Point mutations in a minibinder designed against an archaeal protein

The target is a dinitrogenase iron-molybdenum cofactor biosynthesis domain-containing protein from a Candidatus Bathyarchaeota archaeon.

Target sequence: MKECLRFLIPTYKPGGLNAKIFPHWKDAPIFTEVCFNENGIREFDTFELKSDTLIIEIVKKRKVKGAIALSLSIRAIELLNKKGVTVFTGKVKTVQDAVQKYLRKELYIVKLVKISQVEAE

Starting minibinder: EREEEREVRELYRELEEEARREGRRGGGGSPEAHLVAMLIAGFAIESDGSPLRLEMDAESRRRLVEEAREIRADPELRREFVRAVAAMLD

Predicted structure:
């Protein structure tokens, strides 16, 4: 199929392929969504996601499978994991750089595990 | 190996304590500091029963230990990482 994998990436304005990765997921001024395959990025779009509700809607409607970010709160990771989004982190500078590092398997997977510490609180 | 894990855990606890005491707001610190803070938190609390886990190979773990030692030794780096941890706790 002509399928491409959809990831969501927090960036500085204006977003897009050359946009720098914004350090904090929660405070990102804009998000860049990329659709890519083994040959590179096929298309992208940008969104101002001012609420968790909008993030959930984008993730479900567009079938986002991954997110690449430098830093996220535990709550943000929980939200994404619950919606089937795998969170990746690593040394990335731009959207294009992040996708390339994902394809080269140079990123770390960040996940939440349901453990007694979370339940106890 | 266990000693190195303890060093990273101790650094994280120190940074977290300072971050909570300061109550800092905003996105201070460099992009690199925020990434390393995320990695340290995942590494340091993995064995502590924290819900946060990072899948990291042995080479990456060794590099992180080296970075933790550098942060611990440099007061300016330490302050930058306190700010990065504070953002992560927010």
């Amino acid at each position: 199929m002509k399928e491409c994998l959809r990831f969501l990436i927090p960036t500085y304005k204006p977003g897009g392929l050359n946009a720098k990765i914004f350090p904090h997921w929660k405070d990102a001024p804009i998000f860049t969504e990329v659709c890519f395959n083994e040959n590179g990025i096929r298309e992208f779009d940008t969104f101002e996601l001012k609420s968790d509700t909008l993030i959930i809607e984008i993730v479900k409607k567009r079938k986002v499978k991954g997110a690449i970010a430098l830093s996220l709160s535990i709550r943000a990771i929980e939200l994404l994991n619950k919606k089937g989004v795998t969170v990746f982190t690593g040394k990335v500078k731009t959207v294009q750089d992040a996708v390339q590092k994902y394809l080269r398997k140079e990123l770390y997977i960040v996940k939440l595990v349901k453990i007694s510490q979370v339940e106890a609180e | 190996e266990r000693e190195e894990e303890r060093e990273v855990r101790e650094l994280y606890r120190e940074l977290e304590e300072e971050a909570r005491r300061e109550g800092r707001r905003g996105g201070g610190g460099s992009p690199e500091a925020h990434l390393v803070a995320m990695l340290i938190a995942g590494f340091a609390i993995e064995s502590d029963g924290s819900p946060l886990r990072l899948e990291m190979d042995a080479e990456s773990r060794r590099r992180l230990v080296e970075e933790a030692r550098e942060i611990r030794a440099d007061p300016e780096l330490r302050r930058e990482f306190v700010r990065a941890v504070a953002a992560m706790l927010d």

All structures and binding outcomes are computed predictions, and none rests on experiment.

(1) The first mutation, P31G, is made in the starting design, which serves as the parent until a mutant improves on it. P31 lies in the binder's second helix and packs against target P23. On this prediction, P31G would make binding stronger. The glycine only grazes target P23 and L70, but contacts appear elsewhere: binder M38 meets target V110, binder L54 meets target Y108, and binder M88 forms a backbone hydrogen bond with target I74. The backbone bond from binder E55 to target I109 is lost. Removing the rigid ring may let the helix settle differently against the target. This mutant becomes the parent.

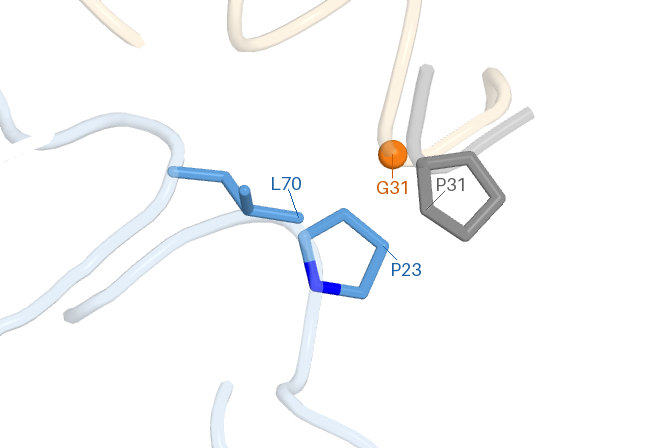
P31G beside target P23 and L70, with the old side chain in gray, the new one in orange and target residues in blue. The close-ups each come from a single predicted structure, whose polar contacts are dashed; the text counts only contacts that most of the models share.

(2) S50E alters a serine in the loop between the binder's second and third helices, where it just brushes target V113. The mutant's predicted binding underperforms that of the parent. No reliable placement on the target is found, so its contacts cannot be described. A longer, charged side chain may be hard to accommodate here, and S50 is retained.

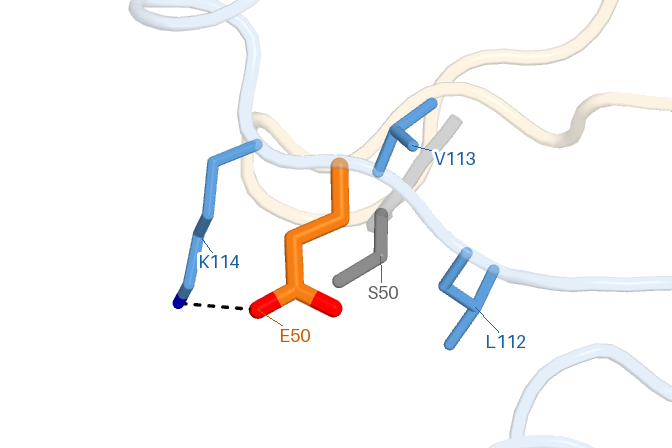
S50E near target L112, V113 and K114.

(3) S60L replaces a serine in the binder's third helix that hydrogen-bonds to target Y108. Upon this mutation, the complex is predicted to form less readily. Leucine packs against the tyrosine but has no hydroxyl with which to keep the bond. Although binder L35 gains contact with target L70, binder L39 and L54 lose Y108, and the backbone bond from binder M88 to target I74 disappears. The larger side chain seems to disturb the packing around Y108. The parent is unchanged.

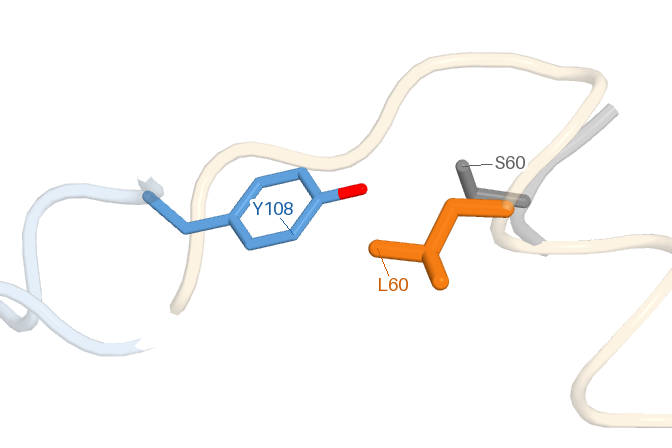
S60L next to target Y108.

(4) E67D shortens an acidic side chain in the binder's third helix that has no persistent contact with the target. In this mutant, predicted recognition of the target is better. The aspartate makes no persistent contact either, so the interface offers no explanation, and any effect is presumably indirect. E67D joins P31G in the parent.

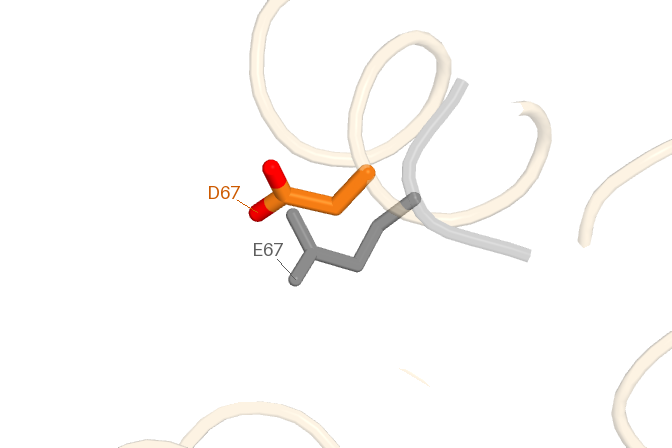
E67D, with no target residue close enough to be drawn.

(5) H34A removes an imidazole ring from the binder's second helix, where it packs against target P23, H24 and S71. The mutant's predicted affinity sinks below the parent's. Alanine reaches only P23. Binder M38 also loses target V110, and the hydrogen bonds from binder A87 to target H24 and from binder M88 to target I74 are gone. The histidine probably both fills this part of the interface and helps to seat the binder's last helix. H34 stays.

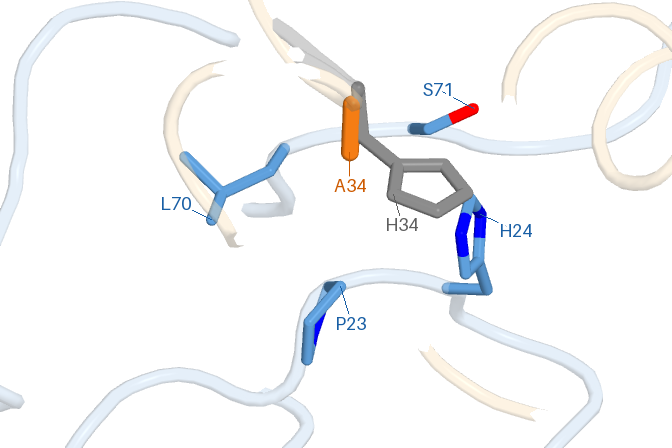
H34A among target P23, H24, L70 and S71.

(6) L52V shortens a leucine in the binder loop that lies in glancing contact with target I74, I77, V110, K111 and L112. Once this mutation is made, the binder is expected to grip the target far more loosely than the parent does. Valine packs against I74 alone. The leucine's light contacts may together cover a largely hydrophobic patch that a shorter side chain, branched next to the backbone, cannot span. The leucine is kept.

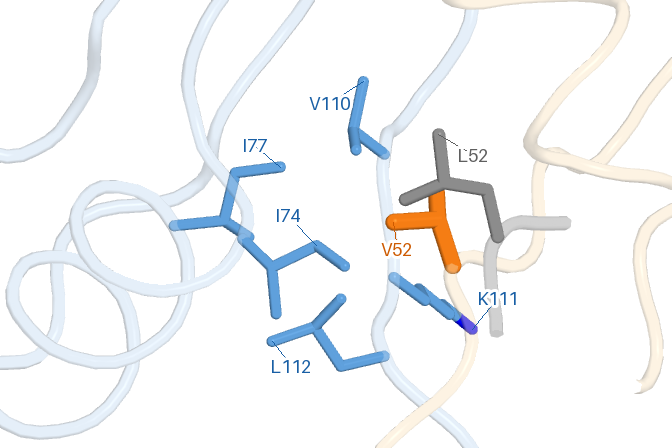
L52V among target I74, I77, V110, K111 and L112.

(7) E46M exchanges a glutamate earlier in the same loop, with no lasting target contact, for a flexible nonpolar residue. By this prediction, E46M would weaken binding. Methionine finds no lasting partner on the target either, and the contacts do not account for the loss. The mutation is not carried forward.

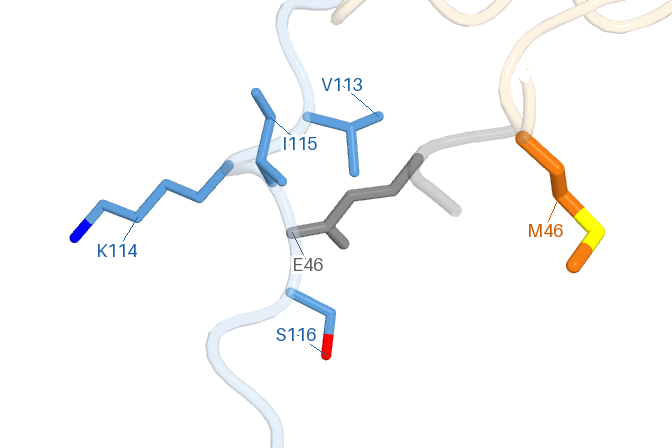
E46M near target V113, K114, I115 and S116.

(8) L54E puts a carboxylate in place of a binder loop leucine that packs against target Y108 and V110. The mutant's computed binding falls far short of the parent's. The prediction yields no trustworthy complex. A charge set against these aromatic and aliphatic side chains would give up water with little in return, which is a plausible cause. The parent stands.

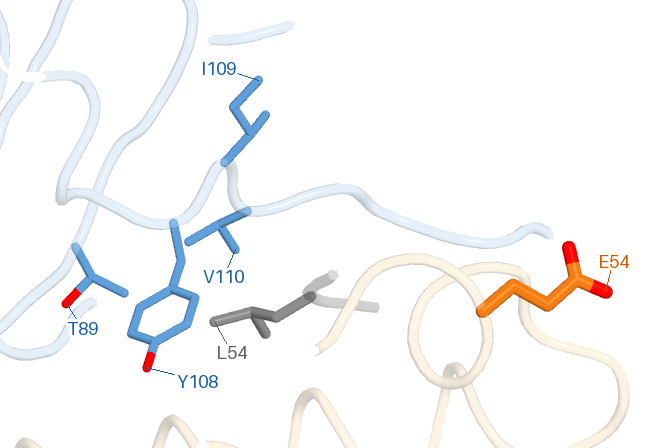
L54E laid onto the parent's pose, with target T89, Y108, I109 and V110.

(9) S60F introduces an aromatic ring where binder S60 both packs against and hydrogen-bonds to target Y108. With this mutation, the complex is predicted to form much less readily. The mutant cannot be placed on the target with confidence. Like leucine, phenylalanine lacks the hydroxyl, and its greater bulk may explain the heavier penalty. S60 is retained.

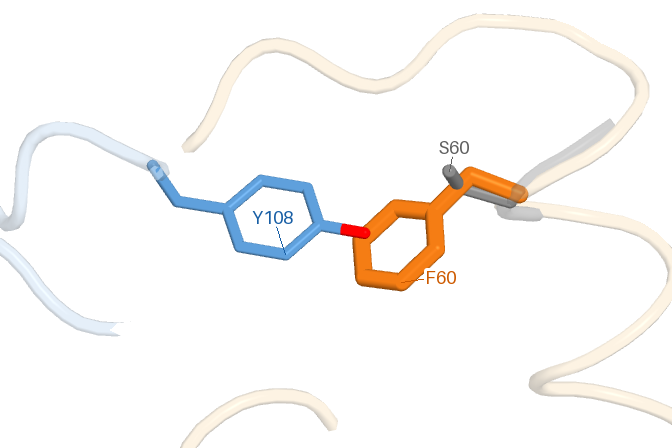
S60F laid onto the parent's pose, with target Y108.

(10) L54I replaces the binder leucine lying against target Y108 and V110 with its isomer. Predicted recognition of the target is far better in this mutant. Isoleucine packs against the same residues, so the gain does not come from new partners. Side chains branched at the beta carbon favor an extended backbone, and this may steady the loop where it runs along the target strand bearing Y108 and V110. A closer fit is also possible. The parent now carries P31G, L54I and E67D.

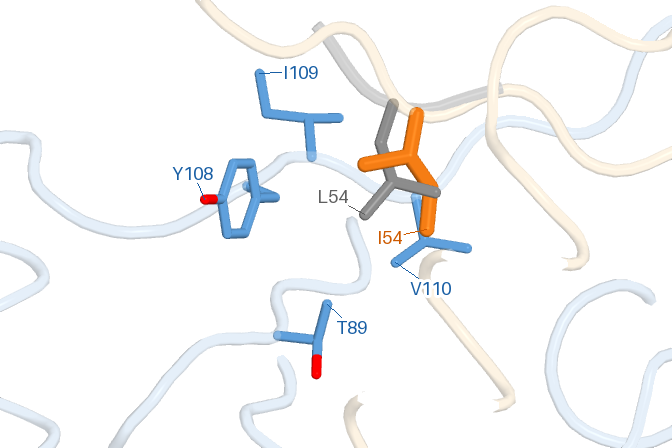
L54I with target T89, Y108, I109 and V110.

(11) I54Q substitutes a neutral amide for the binder isoleucine packed on target Y108 and V110. The mutant's computed affinity drops far below that of the parent. As with glutamate, no dependable binding pose emerges. Since glutamine is uncharged, the two results suggest that this site disfavors polar side chains in general. I54 remains.

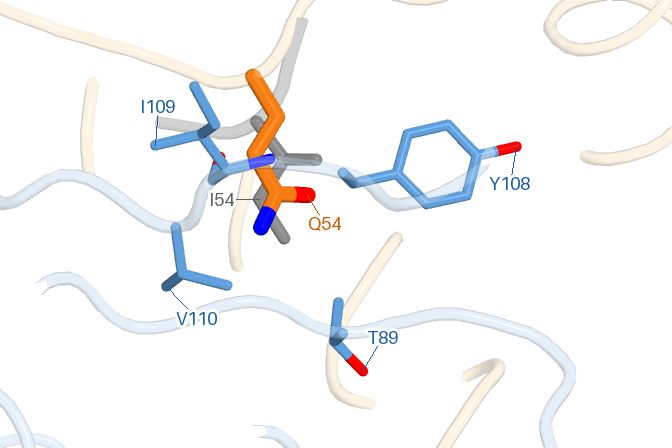
I54Q laid onto the parent's pose, with target T89, Y108, I109 and V110.

(12) P51K changes a binder loop proline that packs against target I74 and forms a backbone hydrogen bond with target V113. With this mutation in place, the binder is expected to hold the target more loosely than the parent does. Lysine keeps the backbone bond but loses I74. Binder I45 now meets I74, while binder E46 packs against target I115 and binder G49 bonds to its backbone. Meanwhile binder H34, M38 and M88 lose their contacts with target H24, V110 and I74, respectively. The proline may hold the loop in a shape that suits the rest of the interface, and it is kept.

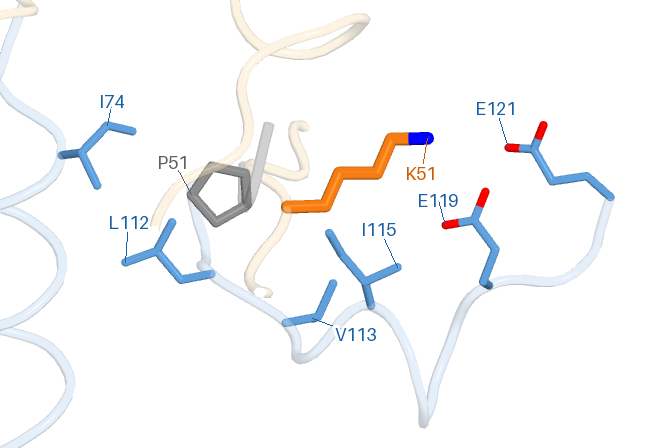
P51K with target I74, L112, V113, I115, E119 and E121.

(13) S60L is made again, now in the parent containing I54 and D67, where the serine still packs against and hydrogen-bonds to target Y108. Here too, the prediction is that S60L would make binding weaker. Leucine touches the tyrosine without bonding to it, and binder L39 and M56 both lose contact with that residue. The agreement between the two backgrounds supports a need for a small polar side chain. The parent keeps its serine.

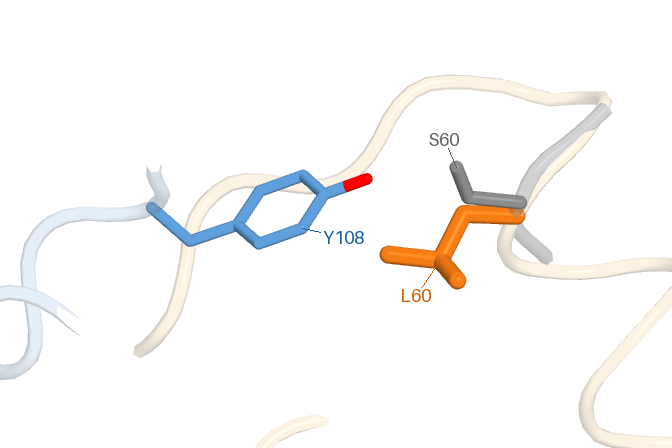
S60L in the later parent, next to target Y108.

(14) L35T places a small polar residue in the binder's second helix, where leucine packs against target L70, T89, G90 and K91. In predicted binding, the mutant underperforms the parent by a wide margin. Threonine still touches G90 and K91 and hydrogen-bonds to the G90 backbone, but it no longer reaches L70 or T89. Binder E32 gains a salt bridge with target K91 and binder P51 meets target I115, while binder H34 loses target H24. The new polar interactions apparently cannot make up for the lost nonpolar packing. L35 is retained.

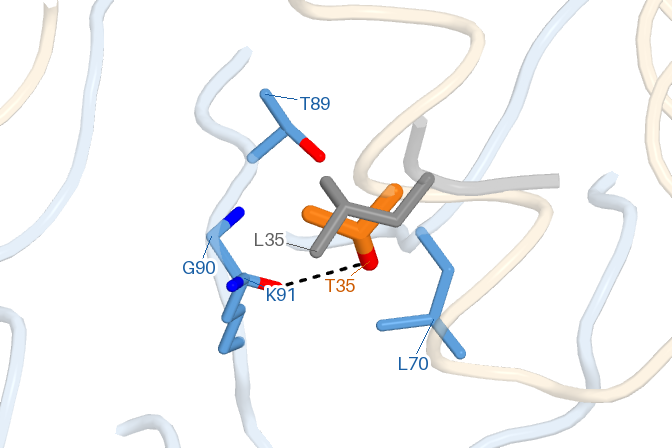
L35T against target L70, T89, G90 and K91.

(15) D90E lengthens the binder's last residue, which forms a salt bridge with target K26. Upon this mutation, the complex is predicted to form about as readily as before. Glutamate loses the bridge and only skims target S73, while binder P51 gains contact with target I115. A salt bridge at a chain end is probably mobile and worth little, although the new contact could mask a cost. With no clear gain, the parent is unchanged.

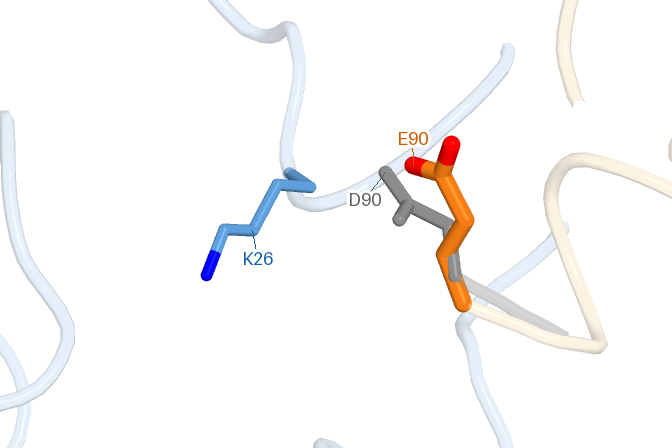
D90E near target K26.

(16) L39F enlarges a leucine in the binder's second helix that packs against target Y108. Modelled recognition of the target is much poorer in this mutant. Phenylalanine keeps Y108 and adds target T89, and binder E55 forms a salt bridge with target K111. However, binder I54 loses Y108, and binder P51 and L52 both lose target I74. The ring appears to crowd the site and displace the loop, at a cost greater than the added contacts repay. L39 stays.

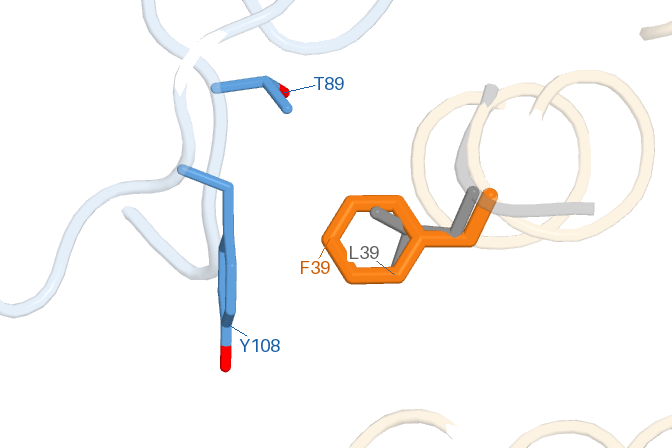
L39F with target T89 and Y108.

(17) L35F sets an aromatic ring where binder L35 packs against target L70, T89, G90 and K91. The mutant's predicted affinity stays roughly level with the parent's. Phenylalanine preserves all these contacts and also reaches target Y108. This position seems to have room that position 39 lacks, though filling it brings no evident benefit. The mutation is not adopted.

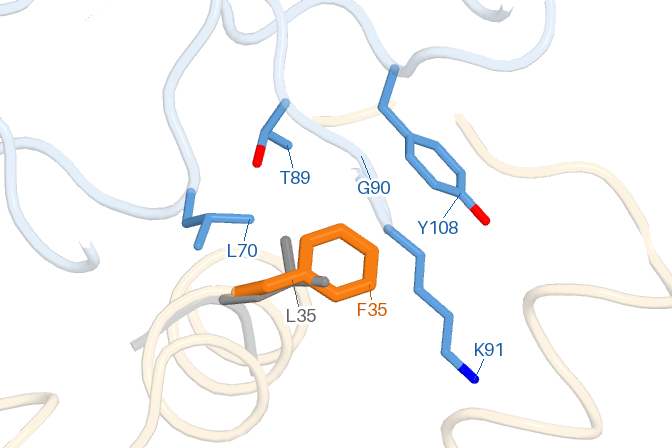
L35F with target L70, T89, G90, K91 and Y108.

(18) L35Y tests tyrosine in place of the same binder leucine, which rests on target L70, T89, G90 and K91. Once this mutation is made, the binder is expected to grip the target about as tightly as the parent does. Tyrosine packs against the same residues as leucine. Taken with threonine and phenylalanine, this suggests that the site needs enough nonpolar bulk to reach L70 and T89 but is tolerant of its shape. The parent keeps L35.

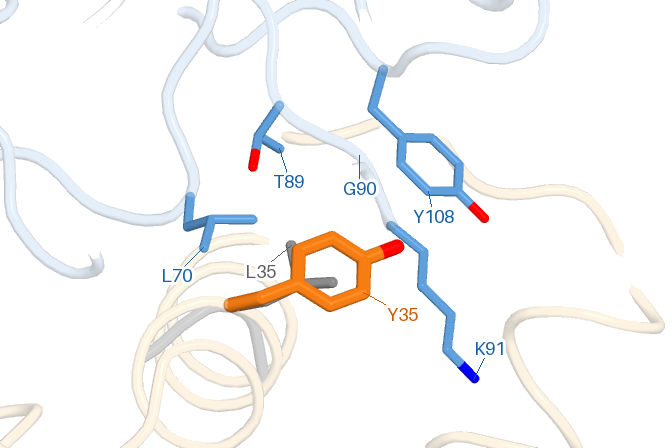
L35Y with target L70, T89, G90, K91 and Y108.

(19) E55L replaces a binder loop glutamate that makes only marginal contact with target Y108. According to the prediction, E55L would make binding weaker. Leucine merely grazes target Y108 and I109. Binder P51 gains target I115, but target I74 loses both its packing with binder L52 and its backbone bond with binder M88. The added nonpolar surface thus finds little to bury, and it may shift the loop. E55 is retained.

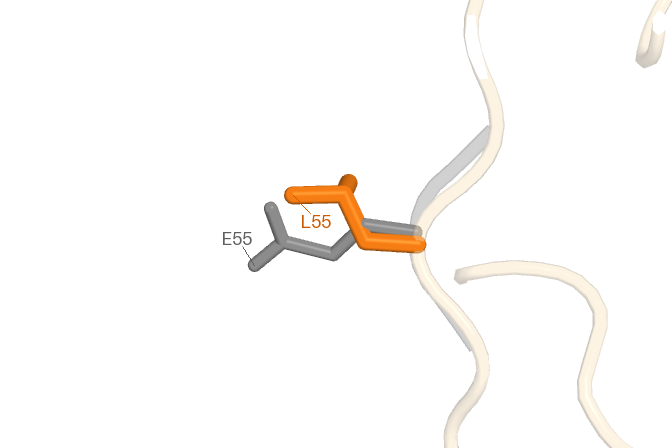
E55L, with no target residue close enough to be drawn.

The best design overall is mutant 10, which combines P31G, L54I and E67D. Its predicted binding is far better than that of the starting design, and its interface is modelled with confidence.

Final minibinder: EREEEREVRELYRELEEEARREGRRGGGGSGEAHLVAMLIAGFAIESDGSPLRIEMDAESRRRLVEDAREIRADPELRREFVRAVAAMLD

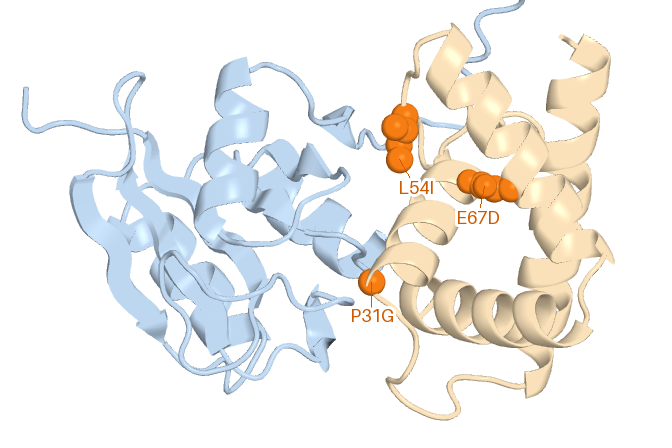
The final complex, with the target in pale blue, the binder in pale orange and the side chains that differ from the start as orange spheres.

The predictions favor a binder that surrounds target Y108 and V110 with closely fitted, mostly nonpolar side chains. Binder position 54 prefers isoleucine to leucine, position 39 prefers leucine to phenylalanine, and position 60 is best served by a small serine that can hydrogen-bond to Y108. Binder M38 and M56 add to this packing, though neither is varied. In the loop, binder P51 and L52 cover target I74, while the backbones of binder P51 and R53 pair with target V113 and K111.

Along the binder's second helix, the predictions favor glycine over proline at 31, histidine at 34 against target P23, H24 and S71, and a large, mainly nonpolar residue at 35, where leucine, phenylalanine and tyrosine serve about equally. The salt bridge from binder D90 to target K26 appears dispensable, and the preferences for binder E46 and D67 remain unexplained. The changes to avoid, on these predictions, are polar residues at 54, added bulk at 39 or 60, smaller side chains at 34, 35 or 52, glutamate at 50, lysine at 51 and leucine at 55. New contacts tend not to help when they come at the expense of the packing around target Y108, V110 and I74.